A tryptophan flanked by proline and histidine marks a loop on the target, a Rieske domain-containing protein from Pteriomorphia. That loop, with neighbouring strands and turns, forms the site facing a helical minibinder. All structures here are computed, and every statement about binding is a prediction drawn from them, not a measurement.

Target: MAEPRDVPKPEVEEENKWRYVGEVKELNKKKCHHVHAKSGKKYDVALFCDEGKFYAISAWCSHMGGPLYHGQIEDYNGRCHVMCPWHAYMFDLKTGTNDLGLQQDIYEIKFEKGQLYIQHDSELSLGSYVITCPVK

Starting binder: QNFSYSNREIQIAMQELISLIRSRGIKSAEKLEELVRKYVRENFSGEDREKLIRFLIRIQKRVHGLQ

Modelled complex:
């Protein structure tokens, strides 16, 4: 006699769903945003904006975990790259590839009514999920 | 293409320069620029060398926190 509220329902935890991130108009104000994943920091996203185009790449450099959302966008041979601020590994923002064999995860983006969504297994937020309420 | 050099060659140069600048304790922008110019002139050829030098100087200054 399984109770419905305890069922691991796919529709309650739909993986790879379109997750709301923010308004395009506001997101365009910065070159990059650190997007936090509810399921854990390792799933965070770096969201880049360059000339009206958006790119979503995993936030932590696959070399040693450097914060790609602090990296510079480099237009290199006609393609946008992000350069990790720790050791200057460049990753193609469309494919996540690096020419020395490193790879970053790339996430799909869609726009709906001026809003930006990222396809992701976790809920996403521009604000940190670590909110500490003062105890007493 | 913006450079006649492959992306791999440029990425390797970036890593080697980071190592050299750190191991030699370079702390000034002037010495950083001098090292990058020397490195590129010794390891690269062709008309794109000045463009590569400017690119690598900008990157190395950022990595090492120099202006």
């Amino acid at each position: 006699m399984a109770e419905p509220r305890d069922v691991p329902k796919p529709e309650v935890e739909e993986e790879n769903k379109w997750r709301y991130v923010g308004e395009v108009k506001e997101l365009n104000k910065k070159k990059c945003h650190h997007v936090h994943a509810k399921s854990g920091k390792k799933y965070d996203v770096a969201l880049f904006c360059d000339e009206g185009k958006f790119y979503a790449i995993s936030a932590w450099c696959s070399h040693m975990g450097g914060p790609l959302y602090h990296g510079q966008i480099e237009d290199y041979n006609g393609r946008c790259h992000v350069m990790c601020p720790w050791h200057a590994y460049m990753f193609d923002l469309k494919t996540g590839t690096n020419d020395l064999g490193l790879q970053q995860d790339i996430y799909e983006i869609k726009f709906e009514k001026g809003q930006l969504y990222i396809q992701h297994d976790s809920e996403l937020s521009l604000g940190s999920y670590v909110i500490t309420c003062p105890v007493k | 293409q913006n450079f006649s050099y492959s992306n791999r060659e440029i990425q390797i140069a970036m890593q080697e320069l980071i190592s050299l600048i750190r191991s030699r304790g370079i702390k000034s922008a002037e010495k950083l620029e001098e090292l990058v110019r020397k490195y590129v002139r010794e390891n690269f050829s062709g008309e794109d060398r000045e463009k590569l030098i400017r690119f690598l100087i900008r990157i190395q200054k950022r990595v090492h926190g120099l202006q």

The binder ends at residue 67, so residues numbered 70 or above are always the target's. Each mutant is built on, and compared with, the best design so far, called the reference.

The first mutant has isoleucine in place of Gln15, a first-helix residue that hydrogen-bonds to the target's His87 backbone and rests against Tyr89. Predicted affinity falls. No reliable pose emerges, but isoleucine cannot supply that hydrogen bond, which may be the cost.

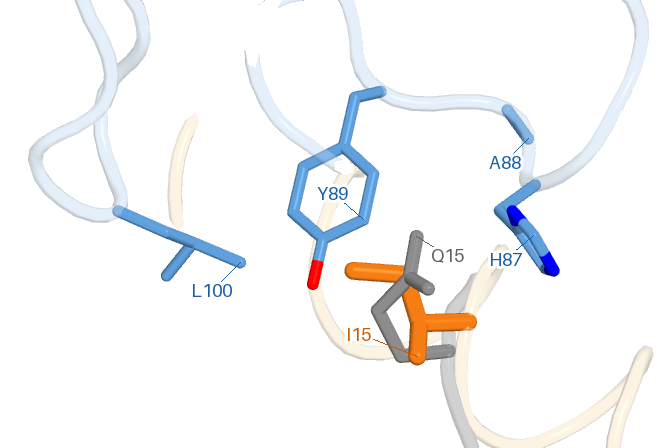
Isoleucine (orange) in place of Gln15 (gray), with target His87, Ala88, Tyr89 and Leu100 in blue. These views use one predicted model apiece and draw its polar contacts as dashes; the description keeps to bonds found in a majority of the models.

Next come lysine in place of Asn2, which grazes Asn77 and Gly78, and isoleucine in place of Met14, which lies against Met83, Ala88 and Met90. Modelled binding holds steady, and the starting design remains the reference. Lys2 settles against Asn77 while Ile14 only brushes Ala88 and Met90, so a gain may offset a loss.

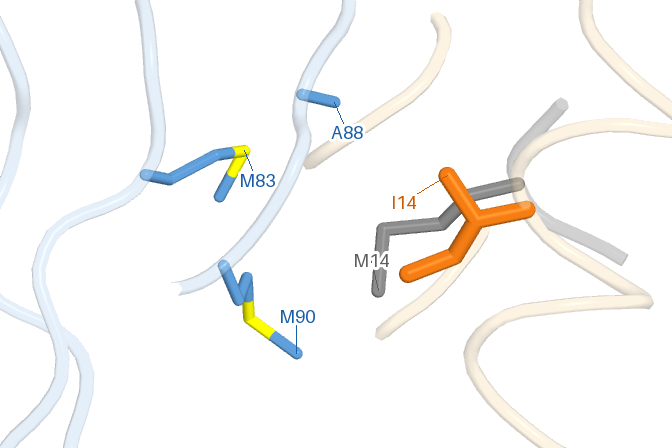
Isoleucine in place of Met14, with target Met83, Ala88 and Met90.

On the third helix, a mutant puts tryptophan in place of Arg62, which leans on Gln72 and hydrogen-bonds to it. The computed verdict is strongly beneficial, and this becomes the reference. The indole spreads over Gly71, Gln72, Met83, Cys84 and Pro85, a largely nonpolar patch that probably suits a broad ring better than a charged chain. Elsewhere, binder Arg22 gains hydrogen bonds to His87 and the Trp86 backbone.

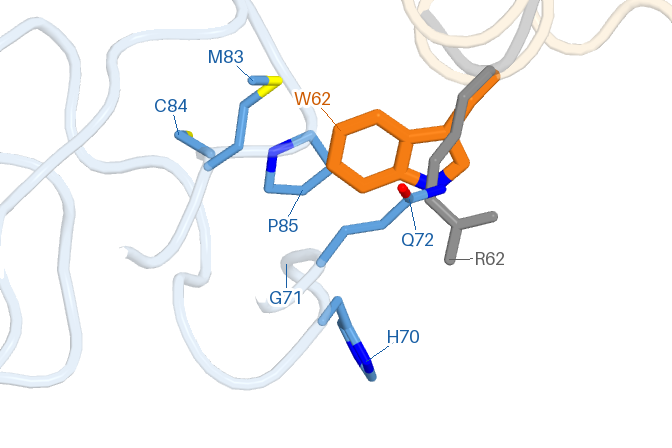
Tryptophan in place of Arg62, with target Gly71, Gln72, Met83, Cys84 and Pro85.

Another mutant has phenylalanine in place of each of Tyr5, Arg8 and Val63. Tyr5 skims Asn77, Val63 skims Pro85, Trp86 and Ala88, and Arg8 lies on Leu100 while hydrogen-bonding to the Asp99 backbone. The binder is predicted to be much looser. It finds no dependable pose; the loss of arginine's bond or crowding at position 63 could be responsible.

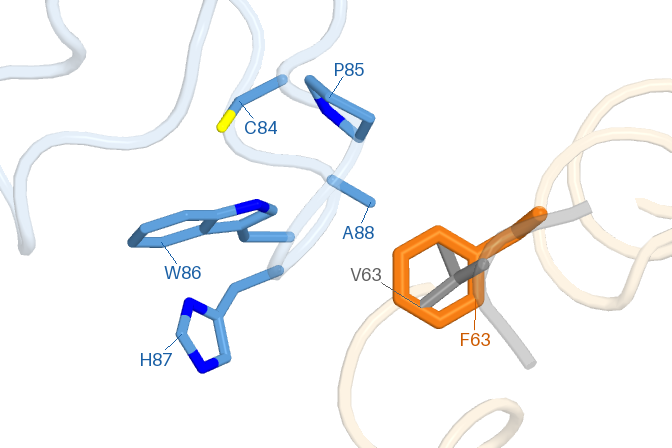
Phenylalanine in place of Val63, with target Cys84 through Ala88.

Glutamate in place of Leu20 changes a first-helix position with no lasting target contact. Predicted binding holds, and the reference keeps leucine. The glutamate also stays clear of the target, which likely explains the indifference, although binder Ser6 picks up a backbone hydrogen bond to Tyr76.

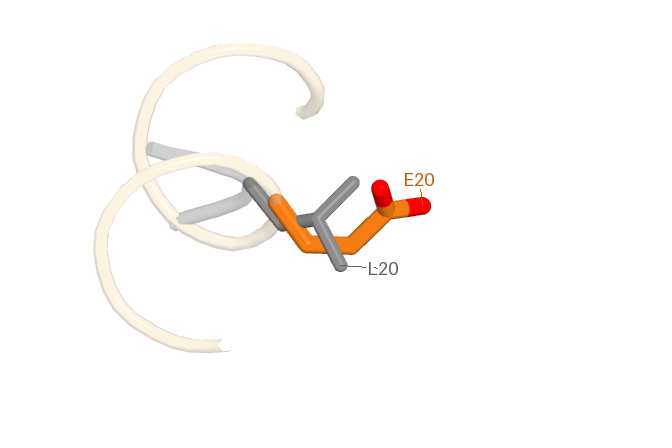
Glutamate in place of Leu20, with no target residue near enough to draw.

Lysine in place of Gln11 alters a residue that hydrogen-bonds to Asn98 and the backbones of Ala88 and Met90, while touching Tyr89 and Leu100. Following this substitution, modelled binding is greatly reduced. Lysine makes a salt bridge with Asp99 and a hydrogen bond to His81, but gives up the backbone bonds. An amide both donates and accepts hydrogen bonds, and a donor-only amine apparently cannot stand in for it.

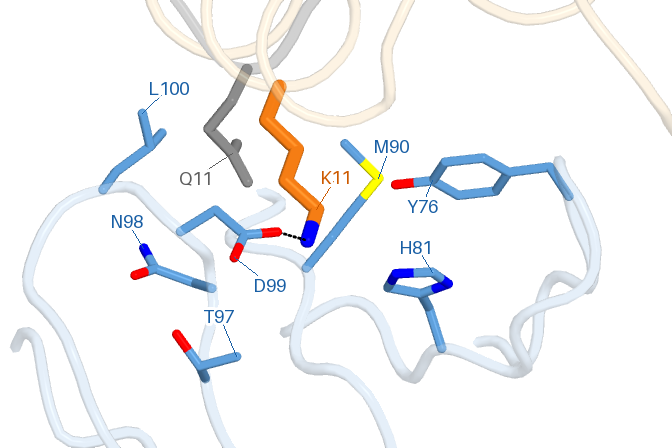
Lysine in place of Gln11, with target His81, Met90, Asn98, Asp99 and Leu100.

The next mutant pairs asparagine in place of Glu9, which makes no steady contact, with leucine in place of Met14, now resting on Met83 and Ala88. Predicted affinity rises, and both substitutions enter the reference. Asn9 stays off the target, Leu14 keeps only Ala88, and Arg22 loses its bond to His87. These contacts do not explain the gain, and neither substitution can be credited alone.

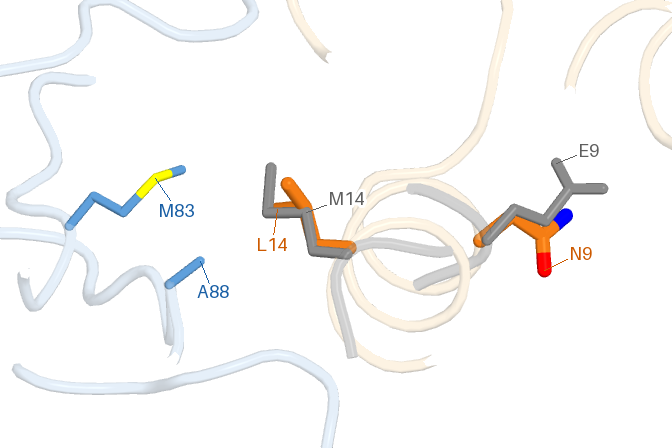
Leucine in place of Met14 and asparagine in place of Glu9, with target Met83 and Ala88.

Now take glutamate in place of the noncontacting Asn9, glycine in place of Leu14 beside Ala88, and arginine in place of Trp62 on the patch around Pro85. Computed binding weakens sharply, and no convincing pose remains. Removing the indole probably matters, given its earlier effect, but glycine also takes away packing and tends to destabilize helices.

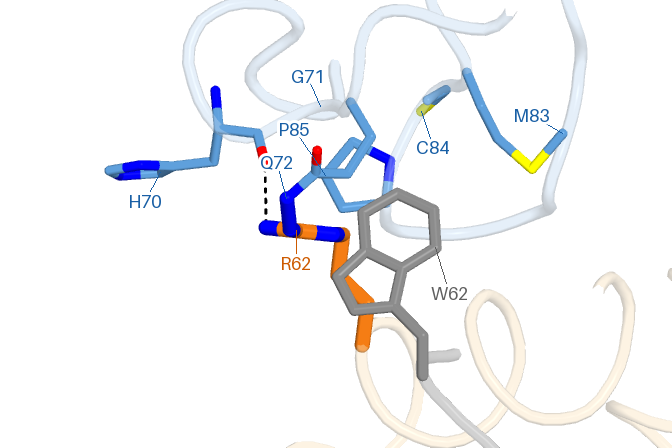
Arginine in place of Trp62, with target Gly71, Gln72, Met83, Cys84 and Pro85.

A further mutant combines tyrosine in place of Phe3, isoleucine in place of Arg58 and leucine in place of Ile59. Phe3 lies against Tyr76, its backbone bonded to Asn77; Arg58 hydrogen-bonds to Gln72 and forms a salt bridge with Glu74; Ile59 touches Met83. The predicted effect is severely detrimental. Loss of the salt bridge is a plausible cause, but the pose is uncertain and the substitutions cannot be separated.

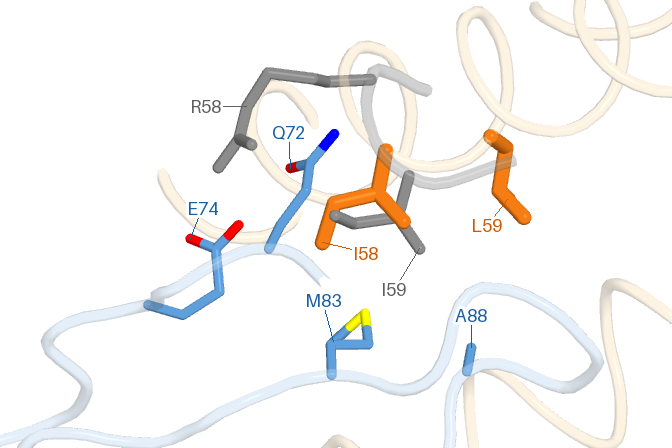
Isoleucine in place of Arg58 and leucine in place of Ile59, overlaid on the reference pose, with target Gln72, Glu74, Met83 and Ala88.

Aspartate in place of Phe3, the loop residue against Tyr76, comes with alanine in place of Val63, at the fringe of Pro85, Trp86 and Ala88. The binder is expected to be looser than the reference. Asp3 has no stable contact, Ala63 only grazes Pro85, and binder Gln1 loses its backbone pairing with Asp75 and Asn77. The ring may help hold the amino terminus down, though the alanine could also contribute.

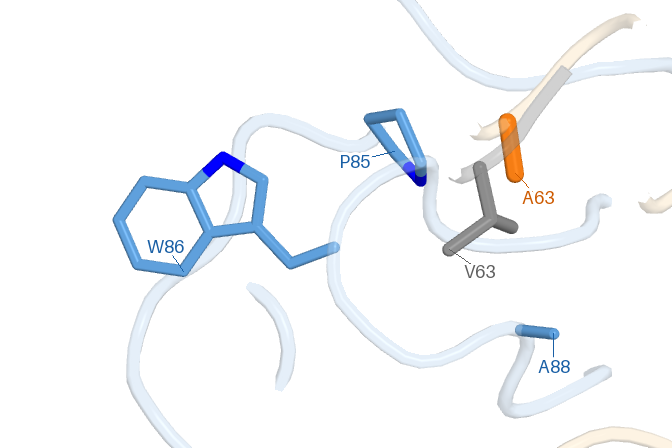
Alanine in place of Val63, with target Pro85, Trp86 and Ala88.

Next are leucine in place of Ile12, lysine in place of Glu34 and tryptophan in place of Phe55. Ile12 touches Leu100, Glu34 sits off the interface on the second helix, and Phe55, on the third, just reaches Glu74 and Met83. Modelled binding improves, and all three are carried forward. Leu12 keeps Leu100 and Lys34 stays clear, while Trp55 hydrogen-bonds to Glu74 and fits against Tyr76, Met83 and Met90, making it the likeliest contributor.

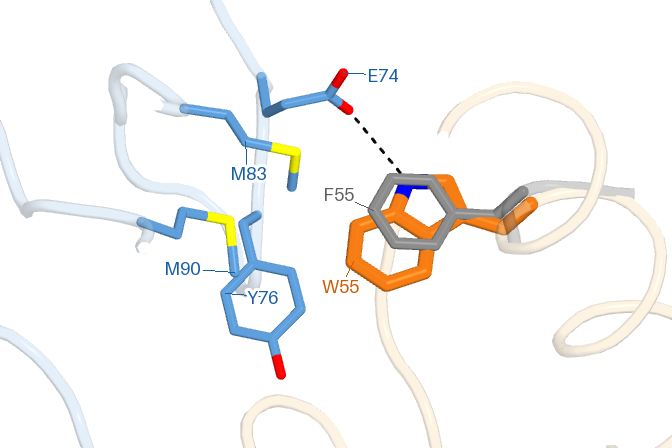
Tryptophan in place of Phe55, with target Glu74, Tyr76, Met83 and Met90.

Phenylalanine in place of Trp55 then changes only the residue making those contacts. Predicted binding is reduced, so tryptophan stays. The smaller ring again merely brushes Glu74 and Met83, and hydrogen bonds regained by binder Arg8 and Gln15 do not compensate. This isolates a benefit of tryptophan, presumably its greater reach and its ring NH.

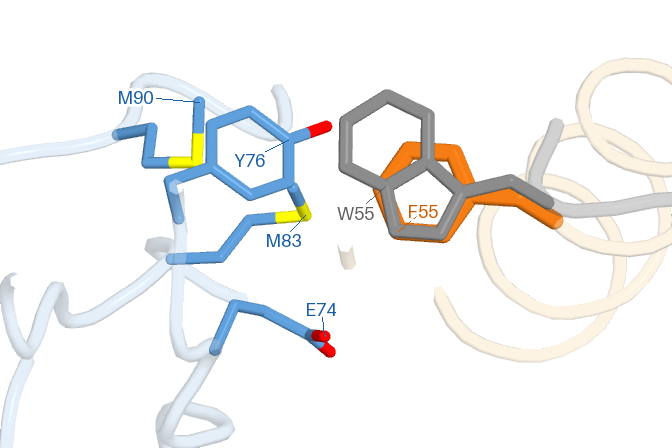
Phenylalanine in place of Trp55, with target Glu74, Tyr76, Met83 and Met90.

Back on the first helix, a mutant has histidine in place of Ile18, which sits against His87 and Ala88. Computed affinity falls steeply. His18 retains His87 and hydrogen-bonds to the Trp86 backbone, but both it and Leu14 lose Ala88. The polar bond seems a poor exchange for that nonpolar fit.

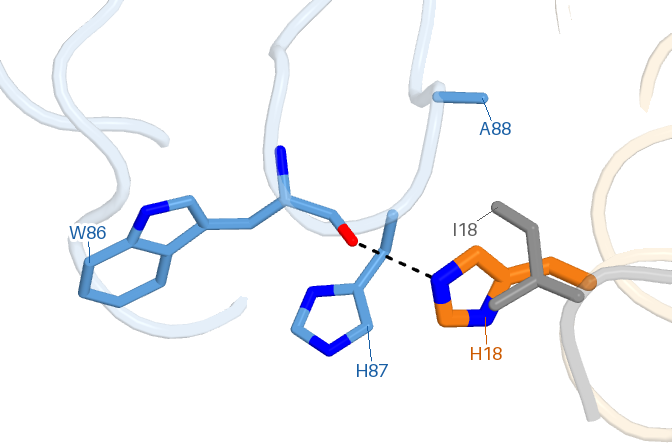
Histidine in place of Ile18, with target Trp86, His87 and Ala88.

With aspartate in place of Leu12, which lies against Leu100, predicted binding weakens. Asp12 hardly reaches Leu100, and farther away Phe3 loses its packing and Asn7 its hydrogen bond with Tyr76. A short, charged side chain is probably a poor partner for the target's leucine.

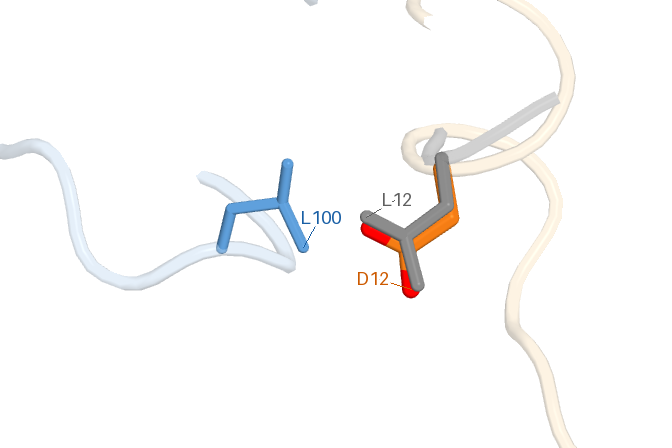
Aspartate in place of Leu12, with target Leu100.

Leucine in place of Gln11 returns to the residue bonded to Asn98 and the Ala88 and Met90 backbones. The modelled verdict is strongly detrimental. Leucine keeps only the Leu100 contact. Since lysine also fares badly, the position appears to need the amide's hydrogen bonds, which neither charge nor nonpolar bulk replaces.

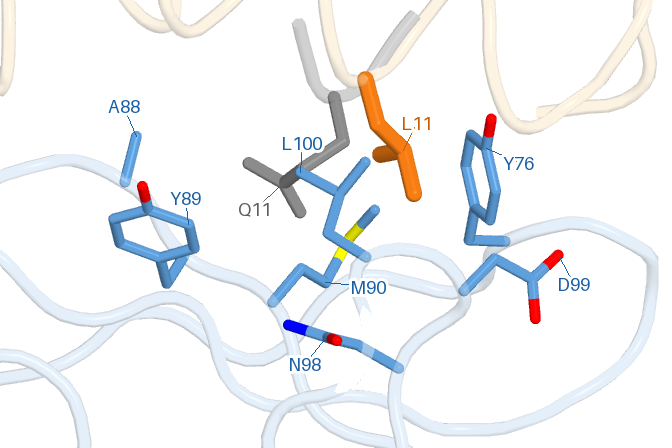
Leucine in place of Gln11, with target Ala88, Tyr89, Met90, Asn98 and Leu100.

Histidine in place of Asn7 changes a first-helix residue that hydrogen-bonds to Tyr76 and Asn77 and rests against Tyr76 and Asp99. The binder is predicted to be far looser. Histidine keeps these neighbours and the Asn77 bond, but loses the bond to Tyr76. Its ring may fit less well than the compact amide, though so modest a change in contacts hardly explains the size of the drop.

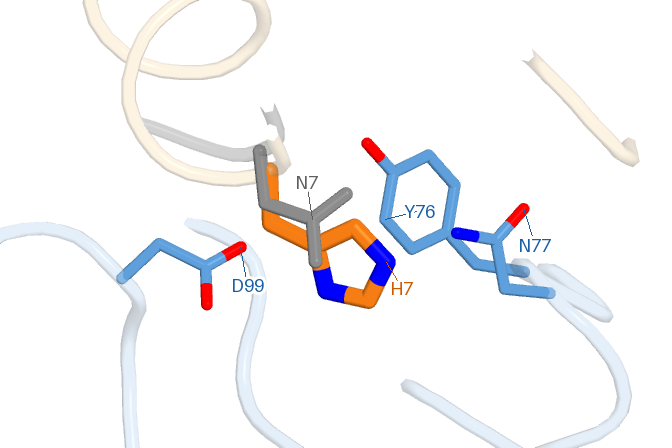
Histidine in place of Asn7, with target Tyr76, Asn77 and Asp99.

The best design carries Asn9, Leu12, Leu14, Lys34, Trp55 and Trp62. Its interface is confidently modelled, and it is predicted to bind far better than the starting binder.

Final binder: QNFSYSNRNIQLALQELISLIRSRGIKSAEKLEKLVRKYVRENFSGEDREKLIRWLIRIQKWVHGLQ

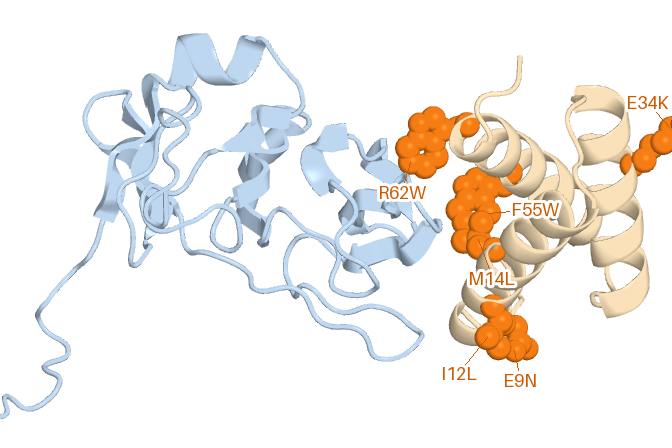
The whole final complex, with the target pale blue, the binder pale orange and side chains that differ from the start as orange spheres.

Against this target, the predictions favor tryptophans on the binder's third helix: Trp62 covering the patch from Gly71 and Gln72 across to Pro85, and Trp55 reaching Tyr76, Met83 and Met90 while bonding to Glu74. On the first helix they favor amides at Asn7, Gln11 and Gln15, the glutamines engaging the target's backbone, and aliphatic side chains at 12, 14 and 18 against Leu100, Ala88 and His87. Phe3, Arg58 and Ile59 seem worth keeping, though they change only alongside other residues. The models argue against trading the amides for the charged, aromatic or aliphatic residues tried here, making position 12 or 18 polar, or giving up either tryptophan, even when a new hydrogen bond or salt bridge comes in exchange.